The target is a TF-B3 domain-containing protein from Gossypium.

Target sequence: MGGRGLVLVIQKTIFFSDINSTACRFSIPFSQVKTHDFLNEAEAKELDDKNPMQVWLLDPSMKGTSITLNKWVMGSSSLYVLTNTWNPIVKNNQLKKGDTVQLWSFRMNSLLCFALIKL

Starting antibody Fv, numbered sequentially along each chain: VH: EVQLVESGAEVKKPGSSVKVSCKASGYSFSSMLLHWVRQAPGQGLEWMGGIIPLLQIKYYAQKFQGRVTITADESTSTAYMELSSLRSEDTAVYYCARLYLDDEGDGPVWGQGTTVTVSS VL: QSALTQPASVSGSLGQSVTISCTGTSSDVRKSFGISWYQQHPGKAPNLMIYENSRFSGVSNRFSGSKSGNTASLTISGLQAEDEADYYCSSVNNSLKYVFGGGTKLTVL

Backbone model:
């Protein structure tokens, strides 16, 4: 259950709201997520309790940054979001509406890490 | 259940290259996060770099940038580390390792180590 | 040349306690993604003992880890002969790279 190898979290098309600088977030809608198993039980509980998590993200150019993982609930809908340091990733990797990306999770020791792959 | 088996010991001359293999079993190779760590005689551990084969992600310690190449062959579940322009100070035991850990007892897994001796 | 600095050696008598320090930059210690401690006996690969202040499964409660500022510490109480080994600290830094300390040889007197 705990330590997992590489897990595909989502494959999605970048939409305008993902590159809108005011929004400053990458959305991971529950309707598109491949599995919730990238989180362990304690982490899922923290996100359910609305406690943001600091995680690490490796961008398409192989540059890493600390980023914030949250869960947002909007009525009957839910999504995970990567926030705070998202806008530089859009700029530095020239992410555009229509790009197809994959978000993968992995662990370094116990640290939850992500890799964003531009297809 | 997870095993990492490395290739045999090598003796090399200065200026040449060495390529060490690491065969994984009991684990999905393509989703493996594999690292290379070396240890010179009487010295400490030194991280060299790592690979995630499925994503074609490779990363290296700055000290080894330009001299080390890490690759993977998914058809044989084998990773490789090649170190070029060998010097006598590259004499070491070279380990491949899966270094992540979990709450339930799956800790790091290390290969048995490959001794590489660089001498004239 | 190690990113994490450890004393080259420490010693203690049977039944006593010793502490091994591991000092580095803020990125490598205080703000790192966790300090691990490994024990290595001659001719063998390293074994994980401690992650932060948590013991790996099967590790004696005589082993404990702590961290203060840019220094992490491994304390071994009730020293036994089999504790004689090399000890390494390790962290994952902010560039997602592993760093190791130079190692400390523990001698049990």
């Amino acid at each position: 259950m705990g330590g997992r190898g590489l897990v595909l979290v989502i494959q999605k098309t970048i939409f305008f709201s993902d590159i809108n600088s005011t929004a400053c977030r990458f959305s991971i809608p529950f309707s598109q997520v491949k599995t919730h198993d990238f989180l362990n039980e304690a982490e899922a509980k923290e996100l359910d309790d609305k406690n943001p998590m600091q995680v690490w993200l490796l961008d398409p150019s192989m540059k890493g940054t600390s980023i914030t993982l949250n869960k947002w609930v909007m009525g009957s809908s839910s999504l995970y979001v990567l926030t705070n340091t998202w806008n530089p990733i859009v700029k530095n990797n020239q992410l555009k509406k229509g790009d197809t990306v994959q978000l993968w999770s992995f662990r370094m020791n116990s640290l939850l890490c992500f890799a964003l792959i531009k297809l | 259940e997870v095993q990492l088996v490395e290739s045999g010991a090598e003796v090399k001359k200065p200026g040449s290259s060495v390529k060490v293999s690491c065969k994984a079993s009991g684990y999905s190779f393509s989703s493996m996060l594999l690292h290379w760590v070396r240890q010179a005689p009487g010295q400490g551990l030194e991280w060299m770099g790592g690979i995630i084969p499925l994503l074609q992600i490779k990363y290296y310690a700055q000290k080894f940038q330009g001299r080390v190449t890490i690759t993977a062959d998914e058809s044989t579940s084998t990773a490789y580390m090649e170190l070029s322009s060998l010097r006598s100070e590259d004499t070491a035991v070279y380990y491949c390792a899966r270094l992540y850990l979990d709450d339930e007892g799956d800790g790091p897994v290390w290969g048995q180590g490959t001794t590489v001796t660089v001498s004239s | 040349q190690s990113a994490l600095t450890q004393p080259a050696s420490v010693s203690g008598s049977l039944g006593q306690s010793v502490t091994i320090s591991c000092t580095g930059t803020s990125s490598d210690v205080r703000k790192s993604f966790g300090i691990s401690w490994y024990q290595q006996h001659p001719g063998k690969a390293p074994n994980l003992m401690i992650y932060e202040n948590s013991r790996f499964s099967g590790v004696s409660n005589r082993f404990s880890g702590s961290k203060s500022g840019n220094t992490a510490s491994l304390t071994i109480s009730g020293l036994q002969a089999e504790d004689e080994a090399d000890y390494y600290c390790s962290s994952v830094n902010n560039s997602l790279k592993y760093v190791f300390g130079g190692g400390t040889k523990l001698t049990v007197l």

Every structure and binding outcome here comes from computation, and none has been measured.

Would you expect heavy Ser30Ile and heavy Asp102Phe, made together, to destabilise the complex?

Prediction: Yes, the complex is likely destabilised. Heavy Ser30 only grazes target Leu6, and heavy Asp102 grazes target Gly2 and Gly3. With both polar side chains replaced by larger hydrophobic ones, the binder cannot be placed reliably, so contacts do not explain the loss. The starting design remains the template, the best design so far, on which each round builds.

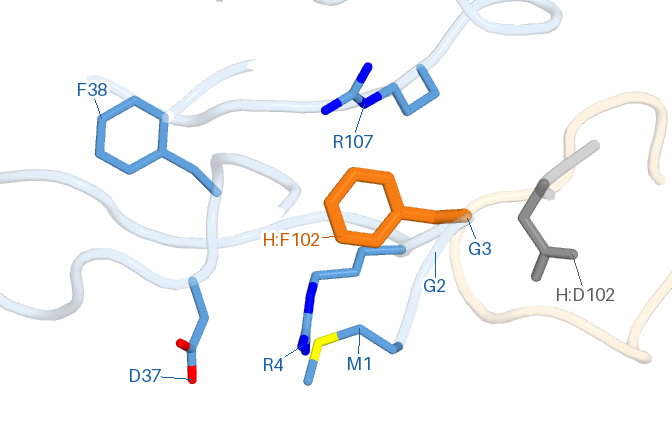
Heavy Asp102Phe is overlaid on the template's pose near target Gly2, Gly3 and Arg4, with the old side chain gray, the new one orange and target residues blue. Each close-up shows one of several predicted models, with close polar atoms joined by dashes; some don't hold up in repeat predictions, and the text doesn't count them.

Relative to the template, is the heavy Tyr100Thr variant a tighter or a looser binder?

Prediction: Neither; expected affinity is about the same, and the template stays. In CDR-H3, Tyr100 rests against target Gly5 and Arg107. Threonine gives up Gly5 but keeps Arg107 and hydrogen-bonds to its backbone, while light Leu96 loses target Phe106. The new bond may offset the lost packing.

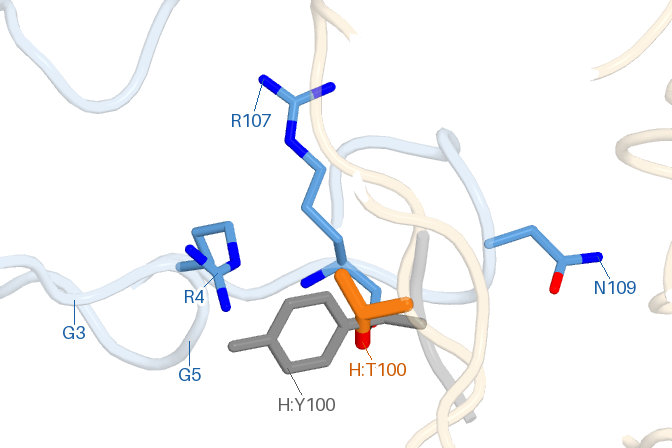
Heavy Tyr100Thr is shown with target Gly5, Arg107 and Asn109.

Is heavy Tyr100Phe with light Phe33Met likely to harm binding?

Prediction: Yes, likely harmful, and the pair is dropped. One replacement removes the hydroxyl from the ring beside target Gly5 and Arg107. The other puts a flexible chain where a ring meets target Trp56 and Leu111. The variant has no dependable modelled position, and neither change can be blamed alone.

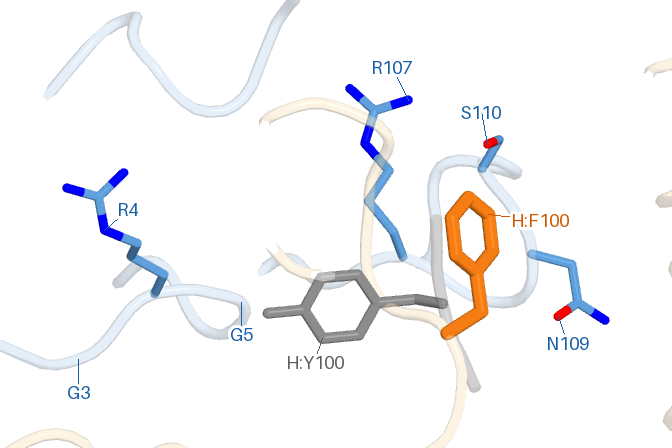
Heavy Tyr100Phe is shown with target Gly5, Arg107 and Asn109.

Could light Val92Phe strengthen the binder's hold on the target?

Prediction: No, it likely reduces binding, so valine stays. Light Val92, in CDR-L3, sits against target Met108. Where phenylalanine would lie is uncertain, but since both residues are hydrophobic, a reasonable inference is that the ring is too large for the space.

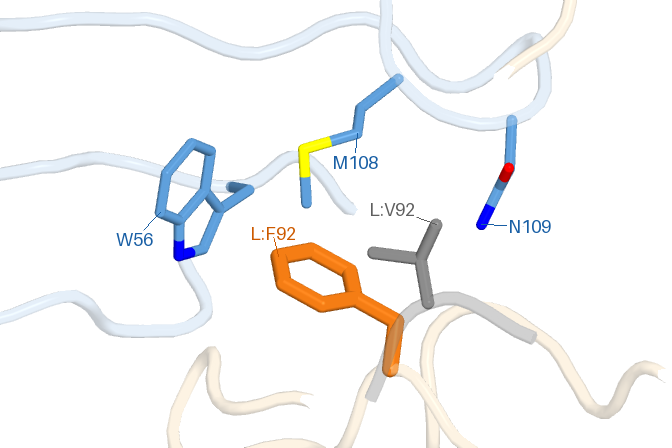
Light Val92Phe is shown with target Trp56, Met108 and Asn109.

Would heavy Ser30Ile with heavy Tyr100Arg be a step backward?

Prediction: No, more like standing still, and the template is unchanged. Heavy Ile30 brushes target Leu6 just as serine does, while heavy Arg100 keeps target Gly5 and loses Arg107. Isoleucine seems tolerated here, which casts suspicion on Asp102Phe in the first round without proving the case.

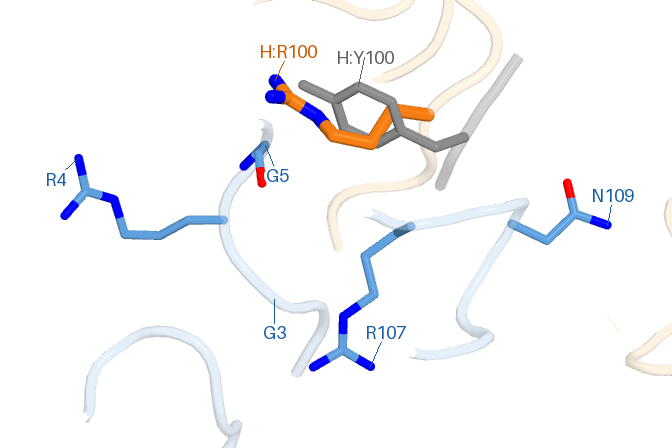
Heavy Tyr100Arg is shown with target Arg4, Gly5 and Arg107.

Would you expect heavy Lys58Ala with light Ser95Asp to make the complex less stable?

Prediction: Yes, stability likely falls, and neither is kept. Heavy Lys58 has no lasting contact with the target, and light Ser95 only skims target Trp56. A negative charge beside that ring could be costly, but the variant yields no trustworthy arrangement, and the cause stays open.

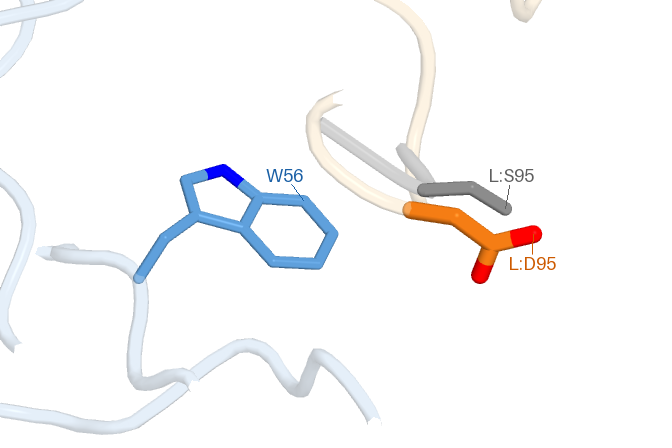
Light Ser95Asp is shown with target Trp56.

Does light Leu96Lys make a tighter or a looser binder than the template?

Prediction: Likely looser, so leucine stays. From CDR-L3, Leu96 nestles among target Trp56, Phe106, Met108 and Cys113, a largely nonpolar patch. With lysine, no convincing complex emerges. The probable reason is that its charged tip would have to shed water without finding an opposite charge in return.

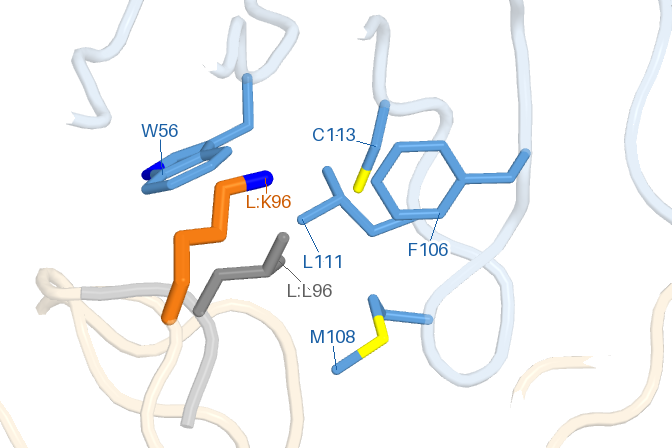
Light Leu96Lys is overlaid on the template's pose among target Trp56, Phe106, Met108 and Cys113.

Are heavy Ser31Tyr and heavy Leu55Met together likely to hurt binding?

Prediction: Yes, they likely hurt, and both are set aside. Heavy Ser31 touches target Leu6, and heavy Leu55 lies against target Leu6, Trp104 and Ile117. The new contacts cannot be read with confidence. Tyrosine may crowd a small site, or methionine may fit less snugly than branched leucine.

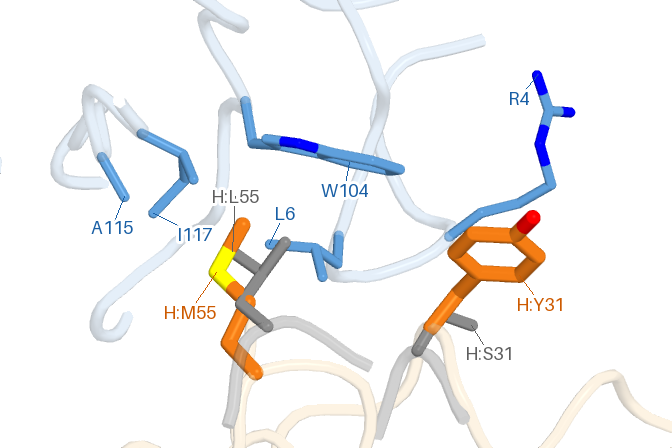
Heavy Leu55Met and Ser31Tyr are shown with target Leu6, Trp104 and Ile117.

Could heavy Leu33Ile, Leu99Asp and Tyr100Phe jointly boost binding?

Prediction: No, they likely reduce it, and the template stands. Heavy Leu33 meets target Phe106, heavy Leu99 just reaches target Asn109, and heavy Tyr100 covers target Gly5 and Arg107. Branching, charge and a hydroxyl all change at once, and the variant's placement is too uncertain to separate their effects.

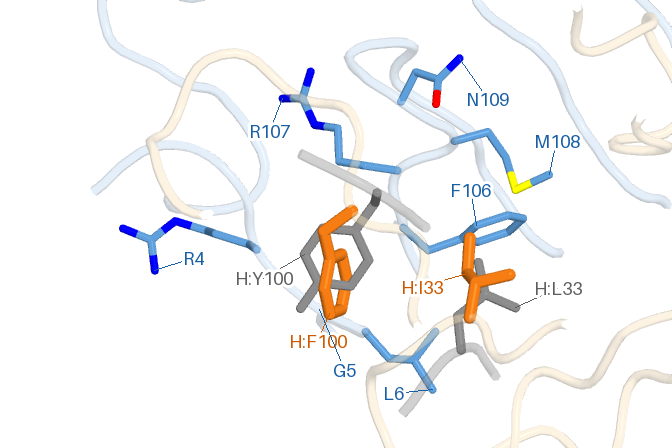
Heavy Tyr100Phe and Leu33Ile are overlaid on the template's pose near target Gly5, Phe106 and Arg107.

Would light Gly34Arg be a step backward for this binder?

Prediction: No, a large step forward, and this variant becomes the template. Gly34, in CDR-L1, makes no steady contact, whereas arginine reaches target Leu111. Its neighbours rearrange: light Phe33 leaves target Trp56 and Leu111, light Ser32 takes up Trp56, and the light Lys31 backbone hydrogen-bonds to target Gln54. Heavy Tyr59 also replaces heavy His35 against target Met108. This single replacement earns the credit, probably because its long side chain spans a gap and resettles the loop.

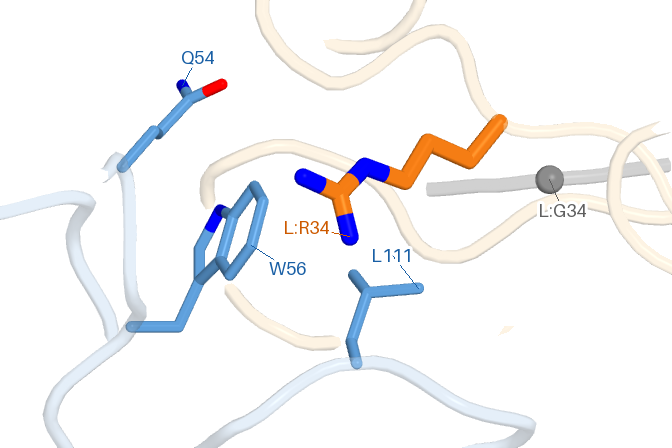
Light Gly34Arg is shown with target Gln54, Trp56 and Leu111.

Would you expect heavy Leu54Lys with heavy Leu99Glu to destabilise the complex?

Prediction: No, the complex is likely stabilised, and both join the template. Heavy Lys54 keeps leucine's contact with target Leu6 but loses Trp104. Heavy Leu99 by now has a backbone-to-backbone hydrogen bond with target Asn109; glutamate also bonds to that backbone and leans on target Met108. Elsewhere, heavy Ser31 trades packing for a backbone bond with target Leu6, heavy Leu33 gains Met108, and heavy Tyr100 leaves target Arg107 and bonds to Asn109. Light Lys31 loses its bond. The added hydrogen bonds may help, but neither replacement is tested alone.

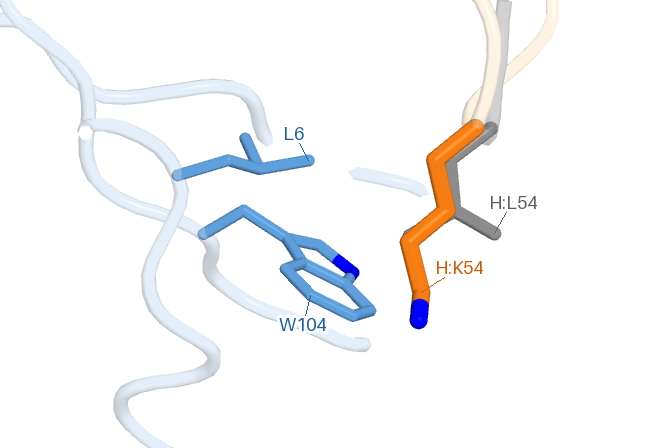
Heavy Leu54Lys is shown with target Leu6 and Trp104.

Is the variant with heavy Leu33Met and Leu101Val tighter or looser than this template?

Prediction: Neither; computed affinity roughly matches, so the pair is not adopted in this round. Heavy Met33 touches target Phe106 and Met108, as leucine does. Heavy position 101 switches from target Arg107 to Arg4, and light Arg34 gains a hydrogen bond to the target Ser110 backbone. These exchanges appear to even out.

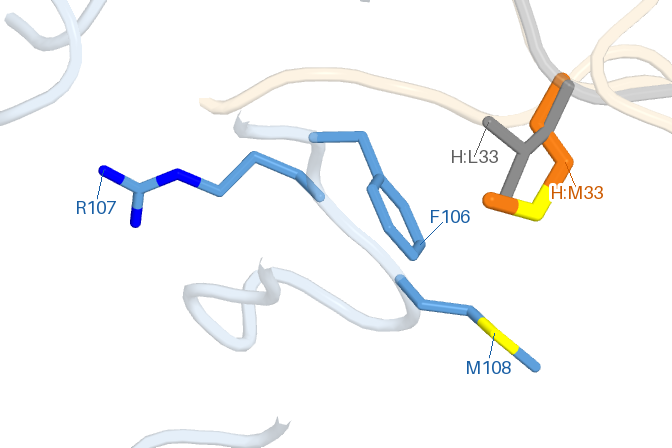
Heavy Leu33Met is shown with target Phe106, Arg107 and Met108.

Is light Arg30Gly likely to be harmful to binding?

Prediction: No, likely neutral, and the template keeps arginine. Neither residue holds a contact with the target. Elsewhere the variant loses the salt bridge from heavy Asp106 to target Arg4, the contact of light Ser32 with target Trp56, and the hydrogen bond from light Asn94 to target Ser66. The contacts do not explain why this costs so little.

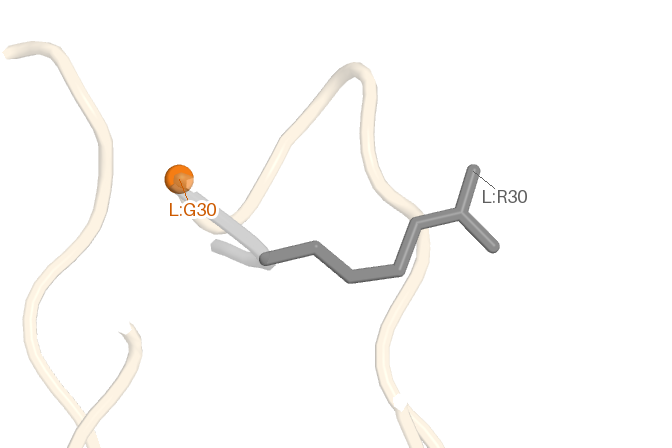
Light Arg30Gly is shown, with no target residue near enough to draw.

Could heavy Leu33Met, Glu99Leu and Leu101Val together boost binding?

Prediction: Yes, they likely do, and all three enter the template. Heavy Met33 keeps target Phe106 and Met108. Heavy Leu99 gives up glutamate's Met108 contact and bonds backbone to backbone with target Asn109. Heavy Val101 makes the same kind of bond, leaving target Arg107 to lie against Asn109 and Ser110. Heavy Tyr100 moves from Asn109 to target Arg4 and Arg107, light Lys31 regains target Gln54, and heavy Ile57 loses target Ile117. Since the other two replacements were level as a pair, restoring Leu99 makes the difference in this setting, perhaps by letting CDR-H3 align with the target loop.

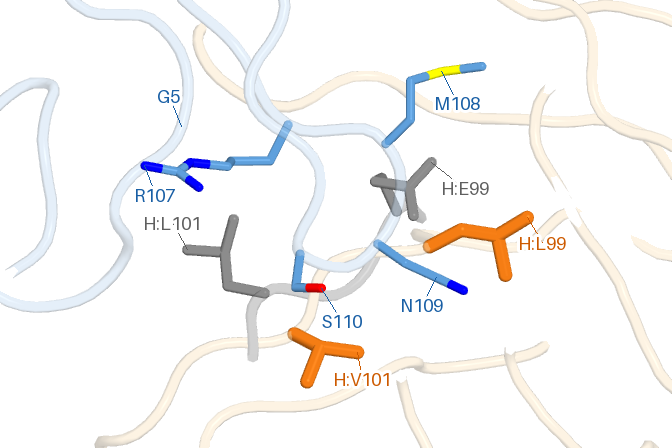
Heavy Leu101Val and Glu99Leu are shown with target Arg107, Met108, Asn109 and Ser110.

Would heavy Ser31Leu with heavy Lys54Val be a step backward?

Prediction: Yes, modelled binding worsens greatly, and neither is kept. Heavy Leu31 retains serine's backbone bond and packing with target Leu6, but heavy Val54 scarcely reaches that residue, which lysine lies against. Heavy His35 also loses target Met108, and light Tyr38 loses its hydrogen bond to target Asn109. Valine may be too short, or the bulkier leucine may shift the binder.

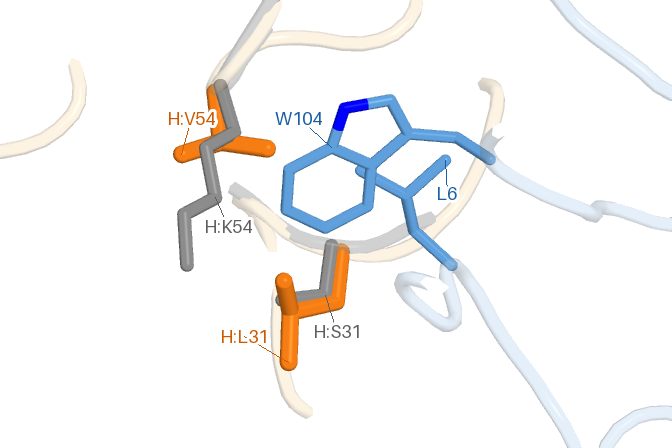
Heavy Ser31Leu and Lys54Val are shown with target Leu6 and Trp104.

The best design overall carries heavy Leu33Met, Leu54Lys and Leu101Val with light Gly34Arg, and is predicted to bind far better than the start.

Its sequence: VH: EVQLVESGAEVKKPGSSVKVSCKASGYSFSSMMLHWVRQAPGQGLEWMGGIIPKLQIKYYAQKFQGRVTITADESTSTAYMELSSLRSEDTAVYYCARLYVDDEGDGPVWGQGTTVTVSS VL: QSALTQPASVSGSLGQSVTISCTGTSSDVRKSFRISWYQQHPGKAPNLMIYENSRFSGVSNRFSGSKSGNTASLTISGLQAEDEADYYCSSVNNSLKYVFGGGTKLTVL

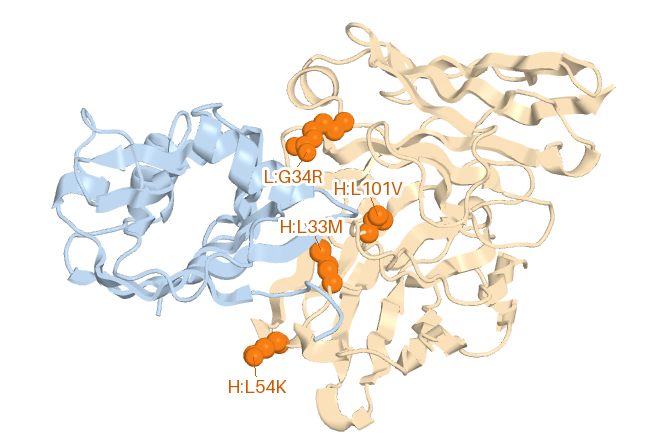
The whole final complex is shown with the target pale blue, the binder pale orange and side chains that differ from the start as orange spheres.

What, then, does this target want from a binder? The predictions favor nonpolar side chains of moderate size against its hydrophobic strands: light Val92 and Leu96 around target Trp56 and Met108, methionine or leucine at heavy 33 against target Phe106, and heavy Ile52 and Leu55 around target Leu6. The clearest single gain is arginine at light 34, which in the confidently modelled final complex lies against target Trp56 and Leu111 and hydrogen-bonds to the Gln54 backbone.

Along the target's loops, the predictions favor backbone pairing, from heavy Leu99 and Val101 to target Asn109 and from heavy Ser31 to target Leu6. A small residue at heavy 31 and a long one at heavy 54 seem preferred, although that evidence comes from combined replacements. Heavy 100 and light 30 allow some variety. The predictions argue against lysine at light 96, a bulky ring at light 92, and enlarging heavy 31 while shortening heavy 54.